The target is the endoribonuclease YbeY from Pseudomonadota, and the binder is a 90-residue miniprotein.

Target sequence: MTDLASAPKPARRLDLTVQLVCADDLRQQIPDRKLLRKWAKAVYGDAATVTMRFVDAEESQHLNDTYRGKKKPTNVLSFPYEDEPLMGDIVFCPTVIYAEAKAQHKTVTAHMAHLVVHGMLHLMGYDHLNDRDAKEMESLETEIMADLGFADPYA
Starting binder, the first working design: MKKKKIPLFFPDDISITVYLEKDDGGSKSLKLEAKQTDPDGDIISEKDYSYEASDKDEVIEILKKIIRKYHKGKVSFFLLEDQIKRFFNQ

In silico complex, binder last:
Amino acid sequence: MTDLASAPKPARRLDLTVQLVCADDLRQQIPDRKLLRKWAKAVYGDAATVTMRFVDAEESQHLNDTYRGKKKPTNVLSFPYEDEPLMGDIVFCPTVIYAEAKAQHKTVTAHMAHLVVHGMLHLMGYDHLNDRDAKEMESLETEIMADLGFADPYA
Amino acid sequence: MKKKKIPLFFPDDISITVYLEKDDGGSKSLKLEAKQTDPDGDIISEKDYSYEASDKDEVIEILKKIIRKYHKGKVSFFLLEDQIKRFFNQ
Repeated sequence: MTDLASAPKPARRLDLTVQLVCADDLRQQIPDRKLLRKWAKAVYGDAATVTMRFVDAEESQHLNDTYRGKKKPTNVLSFPYEDEPLMGDIVFCPTVIYAEAKAQHKTVTAHMAHLVVHGMLHLMGYDHLNDRDAKEMESLETEIMADLGFADPYA
Repeated sequence: MKKKKIPLFFPDDISITVYLEKDDGGSKSLKLEAKQTDPDGDIISEKDYSYEASDKDEVIEILKKIIRKYHKGKVSFFLLEDQIKRFFNQ
């Protein structure tokens, strides 16, 4: 017999864990957990369990090589584990992200927000492996970024 | 001796900093510093954990056990386990 007074409280809609594994000098421009969660919630409004892990270039390259066959670091990698409730990990490489933001004349904050939105859409099953899927995903990204108060990331 | 510091941030303003250490003799040390703050940033609880483990699988099991004391929901250990295995296999 289950005691309703002792039942677990309802699960959080988005349960976010943040892992800062990158070098200390890369951490200063990484948003805190609450801001990262706000951005992720803008993408997915239902129950989810997400880990955002910030890594050095060496680990980014290791994961990209192991799971994508590409021996180079990359800005973001998504690892979906479950669809319902959504569960997955998103790996960010600040070294690549900061270089991209500089090259594209974006603030680190704007570029990071875009990559959080991008990584979350990948966890949900969106991809950009062909022109049609890329246009659909980019359209969603632009719409969500506007809702968050950011410029079009593809302009 | 090699060391790795891994700050982790969980819901309810809980943070756990994990410290991994190994020496040339094969010792495997795990430390965790768990902390919870209120909205003003004041510490409302904190506790330190320190273990010596016989192998990397024991490090992983202890880590999971301690994290589960502070986070009751579902959580992925996939990348942390990969990191711990790589750190101690080197």

Everything here is computed, not measured: the structures are modelled, and each verdict on binding reflects how a structure prediction model rates that variant's interface.

Does F9E compromise binding relative to the working design? F9 sits on the binder's first strand, where its backbone pairs with the target's V18 and its ring packs against the target's V18, L20 and R33. Yes, the prediction is a large loss, so the change is dropped. E9 keeps the backbone pairing and the contact with R33 but no longer packs on V18 or L20. A charged side chain is a poor match for those two greasy residues, which may be part of the cost.

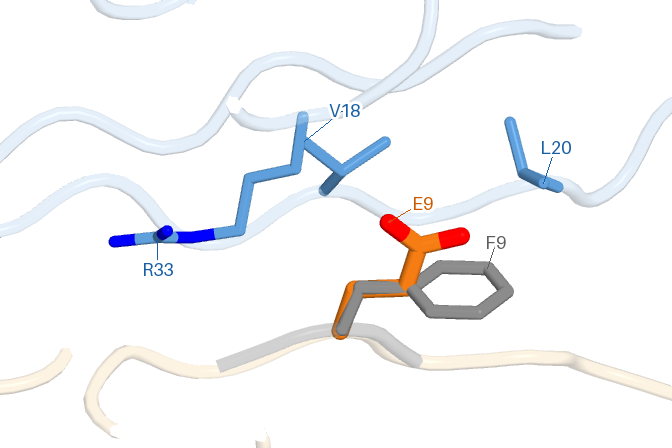
Close-up of F9E with the target's V18, L20 and R33; the old side chain is gray, the new one orange and the target's residues blue. The close-ups each come from a single predicted structure, whose polar contacts are dashed; only those that persist from model to model count as bonds in the text.

For a short answer: what is the expected effect on binding of making K4L and K74A together? K4, on strand 1, uses its side chain to hydrogen-bond the backbone of the target's V21. K74, in a loop, forms a salt bridge with the target's E82 and packs against M87. The pair is expected to diminish binding severely, and neither change is kept. L4 finds no lasting partner, and A74 only grazes the target's D15, T49 and M87. Alanine has no charge to offer E82, a likely contributor, though this step can't divide the blame.

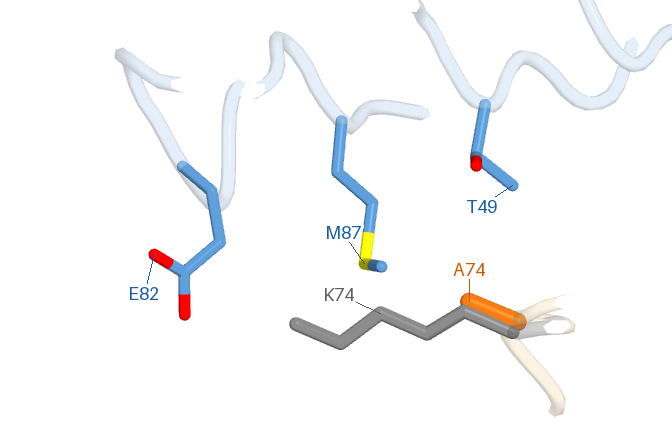
Close-up of K74A with the target's T49, E82 and M87.

Before F9L and D82Q go on the order sheet together: do they hurt binding to the target? F9 makes the strand contacts described above, while D82, on the binder's second helix, merely brushes the target's H62. Yes, predicted binding suffers badly, and the working design stays put. Yet L9 keeps the pairing with V18 and all of the packing on V18, L20 and R33, and Q82 just brushes Y67 instead. These contacts don't explain the size of the loss.

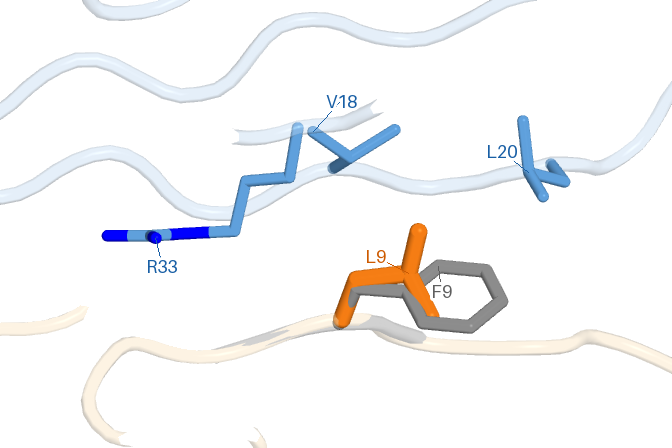
Close-up of F9L with the target's V18, L20 and R33.

Is Q83L tolerated without loss of affinity? Q83, on helix 2, hydrogen-bonds the target's R53 and packs against it. Yes, and predicted affinity improves, so L83 joins the working design. It gives up R53 and packs on the target's V21 instead. The backbones of the binder's K5 and L79 also gain hydrogen bonds, to the target's R27 and R53. A greasy side chain meeting a greasy valine is a plausible reason for the gain.

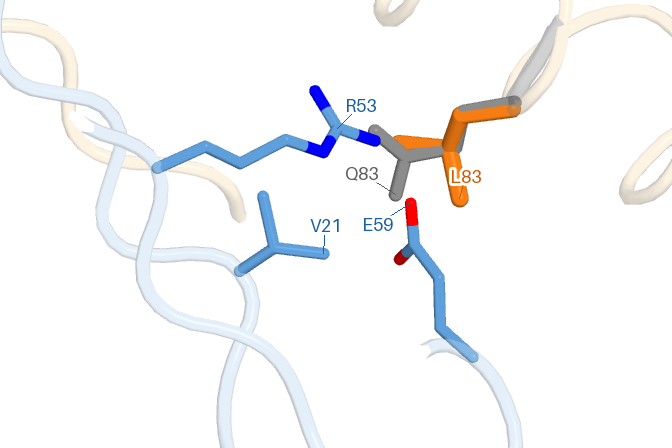
Close-up of Q83L with the target's V21, R53 and E59.

Is binding to the target preserved in the variant carrying L80V and D82N? Both residues are on helix 2: L80 packs on the target's Q19, and D82 lies near E59, a like charge. No, it's predicted to be much reduced, and both changes are dropped. The model doesn't settle on a trustworthy placement for this variant, so there are no new contacts to read, and the cause stays open.

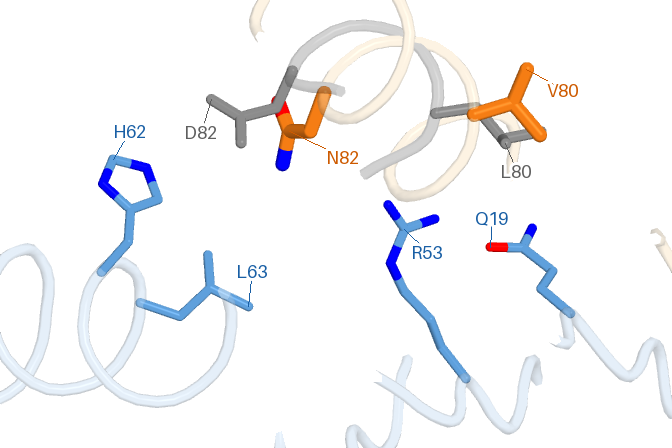
L80V and D82N laid onto the earlier design's pose, with the target's Q19, R53, H62 and L63.

True or false: the variant with H71F and L80Y would outperform the working design in binding the target. H71, in a loop, hydrogen-bonds the target's D15, and L80 packs on Q19. False, it is predicted to underperform by a wide margin, and the working design is unchanged. Again the modelled placement is too uncertain to read contacts from. Phenylalanine can't replace histidine's hydrogen bond to D15, which may matter, but L80Y could be equally to blame.

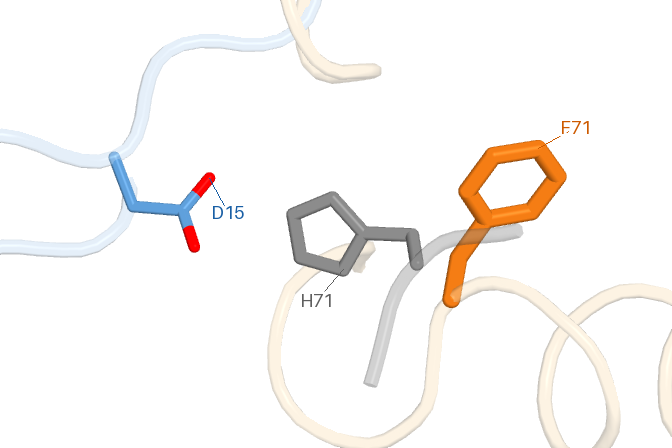
H71F laid onto the earlier design's pose, with the target's D15.

Do P7D and V75F, made together, compromise binding relative to the working design? P7, on strand 1, pairs through its backbone with the target's L20 and packs on L20 and R27. V75, in a loop, only skims M87. No, the prediction is an improvement, and both changes are carried forward. D7 keeps the pairing and the contact with L20 and adds a salt bridge to R27; F75 packs on T17. The binder's K5 also gains a salt bridge with the target's D24. An acid facing R27 is a sensible charge match, but the two changes arrive together and share the credit.

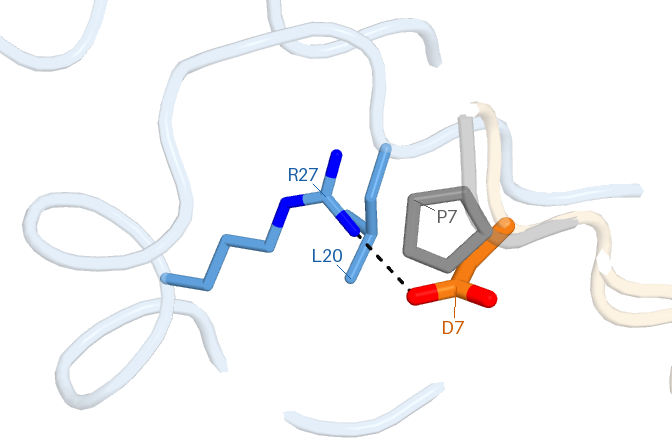
Close-up of P7D with the target's L20 and R27.

F9E returns, now on the updated working design: what is its expected effect on binding? F9 still pairs with the target's V18 and packs on V18, L20 and R33. This time it is expected to have no real effect, and F9 stays. E9 keeps the pairing and some packing on V18 but loses L20 and R33. The same change was costly in the first step, so the surroundings evidently matter; the contacts don't show why.

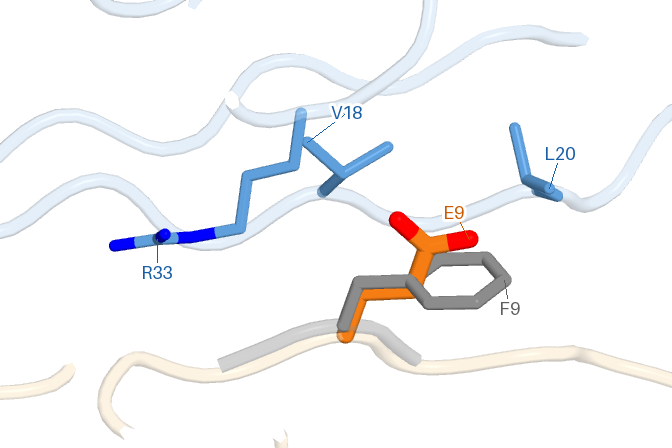
Close-up of F9E on the updated design, with the target's V18, L20 and R33.

Before ordering D13P with L80V: does the pair hurt binding to the target? D13, in a loop, forms a salt bridge with the target's K34, and L80 packs on Q19. Yes, binding is predicted to suffer heavily, and neither change is kept. P13 has no lasting contact, V80 just touches Q19 and R53, and the binder's H71 loses its hydrogen bond to D15. Valine is smaller than leucine and may fill the space near Q19 less well, though D13P may share the blame.

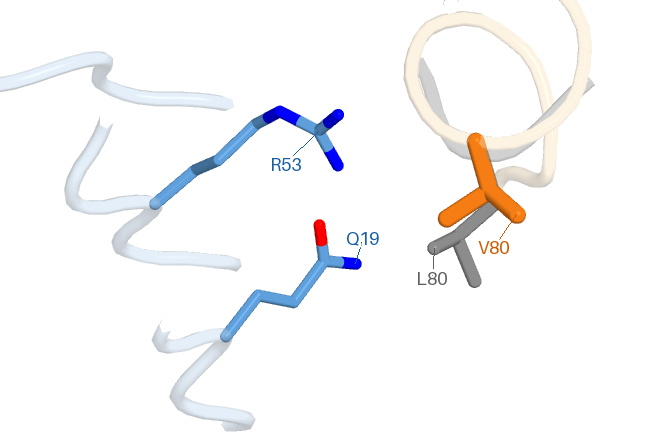
Close-up of L80V with the target's Q19 and R53.

Are D12Y and D13G tolerated together without loss of affinity? D12 has no lasting contact with the target, while its neighbour D13 holds the salt bridge with K34. Yes, they are tolerated with predicted affinity about unchanged, and the working design keeps both aspartates. Y12 lightly touches the target's R13, G13 touches nothing steadily, and H71 loses its bond to D15. The charge pair with K34 therefore seems to contribute little, at least in this combination.

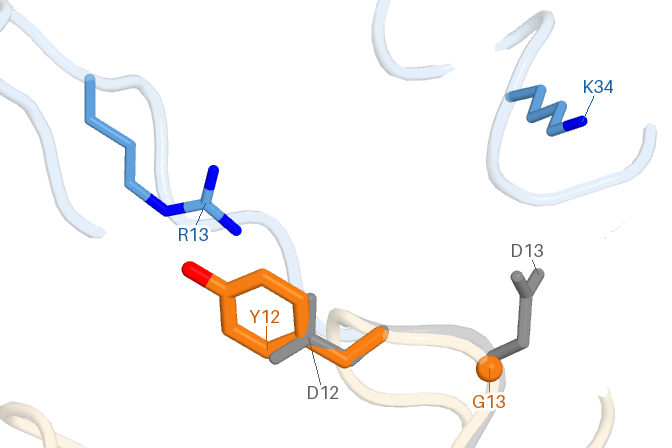
Close-up of D12Y and D13G with the target's R13 and K34.

Is binding to the target preserved with D7E and K85R? D7 pairs with and packs on the target's L20 and bridges to R27; K85, on helix 2, has no steady contact. Yes, it's essentially preserved by prediction, and the working design stays as it is. E7 repeats every D7 contact, and R85 still has none. Both swaps preserve charge, which probably explains the tie.

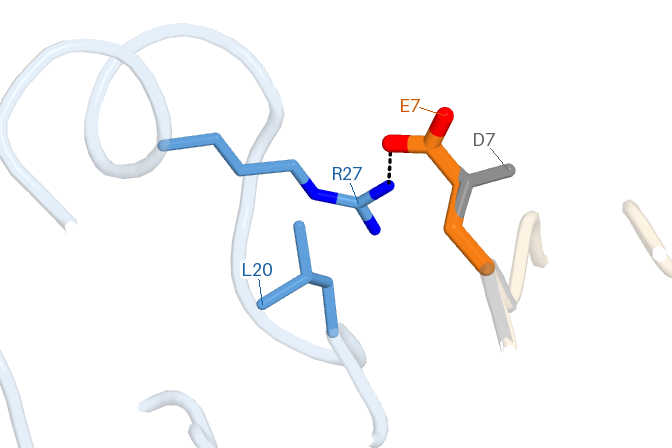
Close-up of D7E with the target's L20 and R27.

True or false: K5T with I44M would outperform the working design in binding the target. K5, on strand 1, bridges to the target's D24, sits near the like-charged R27 and hydrogen-bonds R27 through its backbone. I44, on strand 4, has no steady contact. False, the two are predicted to tie, so nothing changes. T5 keeps only the backbone bond, and M44 adds no contact. Losing an attraction to D24 while escaping a repulsion from R27 may roughly cancel.

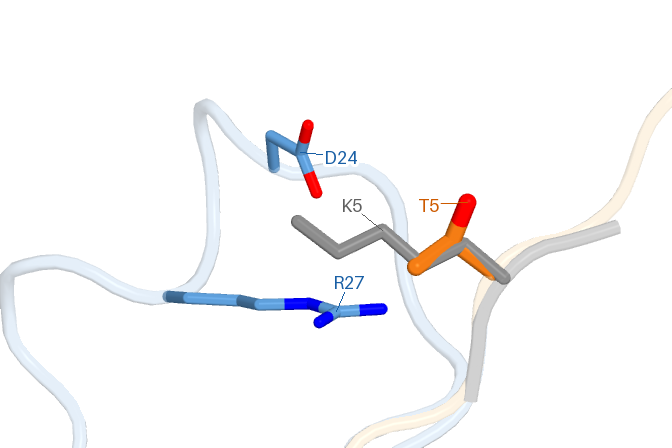
Close-up of K5T with the target's D24 and R27.

Does R86W compromise binding relative to the working design? R86, on helix 2, forms a salt bridge with the target's E59, packs on H62 and lies near the like-charged R53. No, the prediction is a match, and R86 is retained. W86 packs on E58, E59 and H62 instead, while contacts elsewhere come and go. Broad aromatic packing may make up for the lost charge pair.

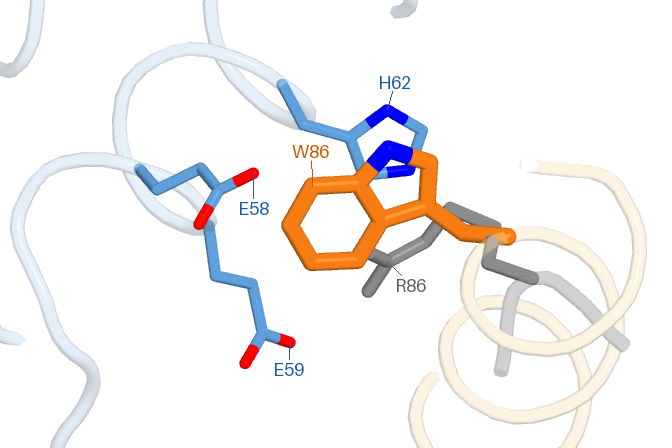
Close-up of R86W with the target's E58, E59 and H62.

What is the expected effect on binding of D7W and L8N together? D7 pairs with L20 and bridges to R27, and its neighbour L8 packs on the target's Q19. The pair is expected to diminish binding greatly, and both are dropped. The binder shifts on the target: W7 packs on Q19, while N8 touches Q19 and L20 and hydrogen-bonds L20's backbone. The salt bridge to R27 and F9's pairing with V18 both disappear. Tryptophan can't supply the acid's charge to R27, one likely cost among several.

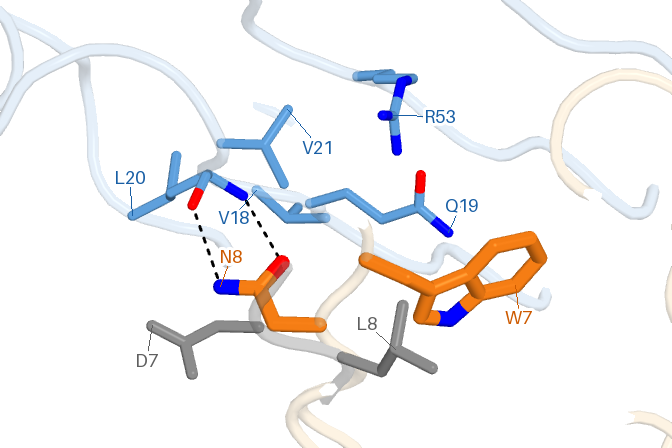
D7W and L8N, with the old binder laid onto the new pose, and the target's V18, Q19, L20, V21 and R53.

Before S76T and L80Y are ordered: do they hurt binding to the target? S76, in a loop, packs on the target's Y81, and L80 packs on Q19. Yes, predicted binding suffers clearly, and the working design keeps both old residues. Yet T76 touches Y81 and M87 and hydrogen-bonds D89, while Y80 both packs on Q19 and hydrogen-bonds it. More contacts, weaker prediction: the contacts don't explain this one.

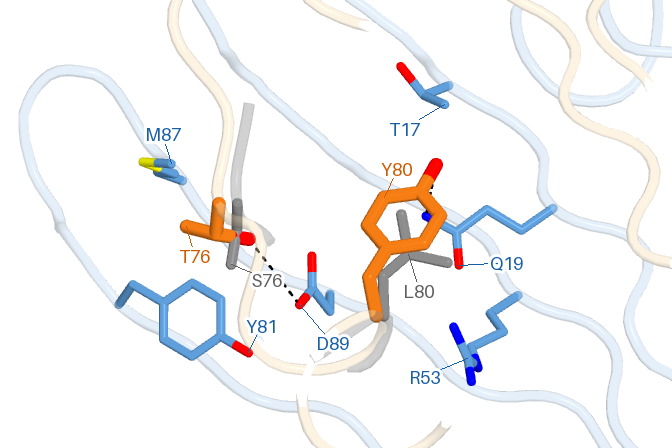
Close-up of S76T and L80Y with the target's T17, Q19, R53, Y81, M87 and D89.

Is K74R tolerated without loss of affinity? K74 now packs on the target's T49 and M87 and keeps its salt bridge with E82. Yes, it's tolerated with predicted affinity about unchanged, and K74 remains. R74 makes the same contacts, as expected when one positive side chain replaces another.

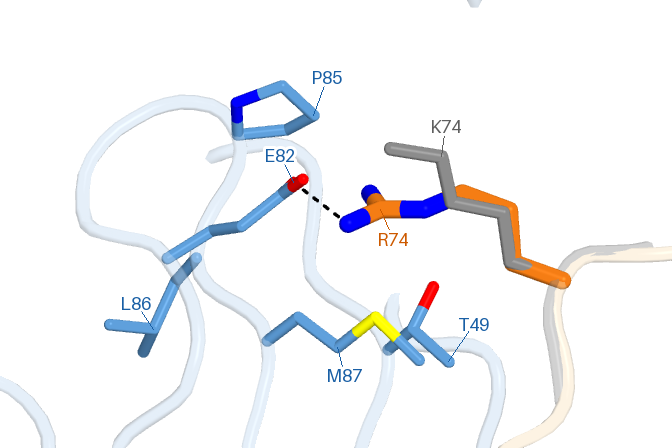
Close-up of K74R with the target's T49, E82, P85, L86 and M87.

Is binding to the target preserved with D13Y and L80A? D13 bridges to K34, and L80 packs on Q19. No, it's predicted to be clearly reduced, and neither change is kept. Y13 finds no steady partner, and A80 hardly reaches R53. Alanine's small side chain probably leaves Q19 uncovered, but D13Y can't be cleared.

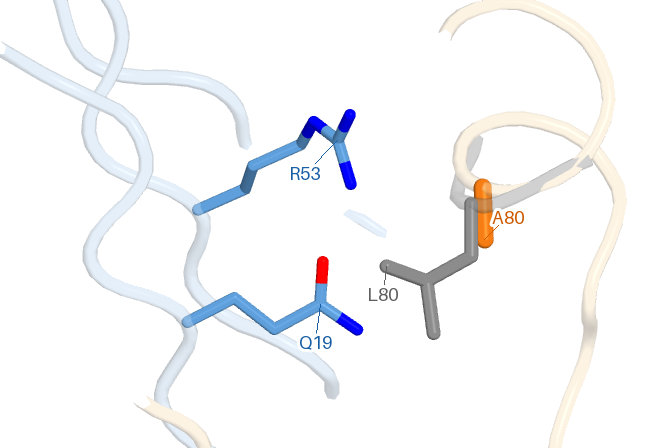
Close-up of L80A with the target's Q19 and R53.

True or false: D7A with L79K would outperform the working design in binding the target. D7 contacts L20 and R27, while L79, on helix 2, packs on the target's R53, L63 and D89. False, it is predicted to underperform by a wide margin, and both changes are dropped. A7 keeps L20 but loses the bridge to R27. K79 bonds to R53 through its backbone and to Y81 through its side chain, and packs on R53, L63 and F79. Placing a positive charge beside R53 may be unfavorable, as may losing the one at R27's partner.

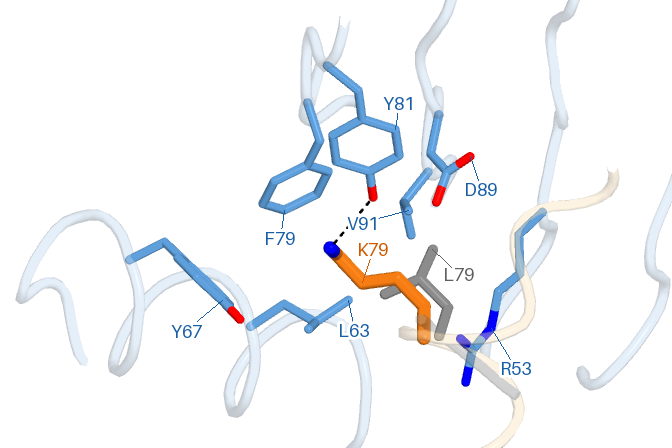
Close-up of L79K with the target's R53, L63, Y67, F79, Y81, D89 and V91.

The best design overall is therefore the starting binder with Q83L, P7D and V75F, predicted to bind far better than the start.

Final binder: MKKKKIDLFFPDDISITVYLEKDDGGSKSLKLEAKQTDPDGDIISEKDYSYEASDKDEVIEILKKIIRKYHKGKFSFFLLEDLIKRFFNQ

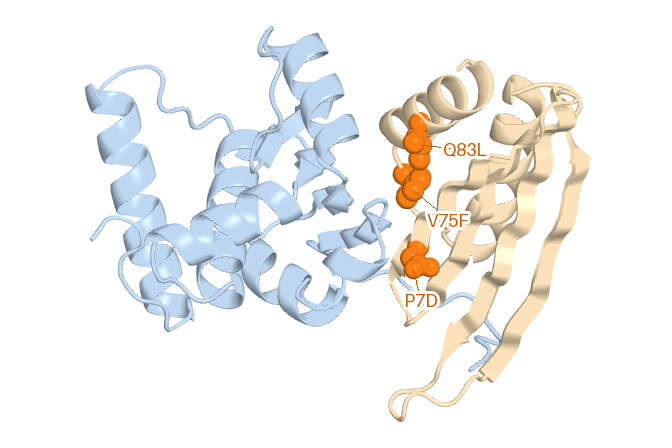
The whole final complex, target pale blue and binder pale orange, with the side chains that differ from the start as orange spheres.

What does this target want from a binder? On strand 1, the predictions favor an acid at position 7, facing the target's R27: aspartate arrives in a winning pair and glutamate ties, while alanine and tryptophan appear only in losing pairs. Phenylalanine at 9 is the safe choice beside V18 and L20, though glutamate's cost depends on the surrounding design. On helix 2, leucine at 83, near V21, has the clearest support because it was tested alone. Leucine at 80, over Q19, looks worth keeping: valine, tyrosine and alanine all lose there, though always with a companion change. Leucine at 79 also looks best left alone, on thinner evidence. Position 74 suits a positive side chain facing E82, lysine or arginine alike. Position 86 accepts arginine or tryptophan, and the charges at 5 and 13 seem dispensable in the combinations tried. Avoid trading away the greasy helix contacts or the charge partners of R27 and E82, and don't count contacts as proof: some variants keep or gain them and are still predicted to bind worse.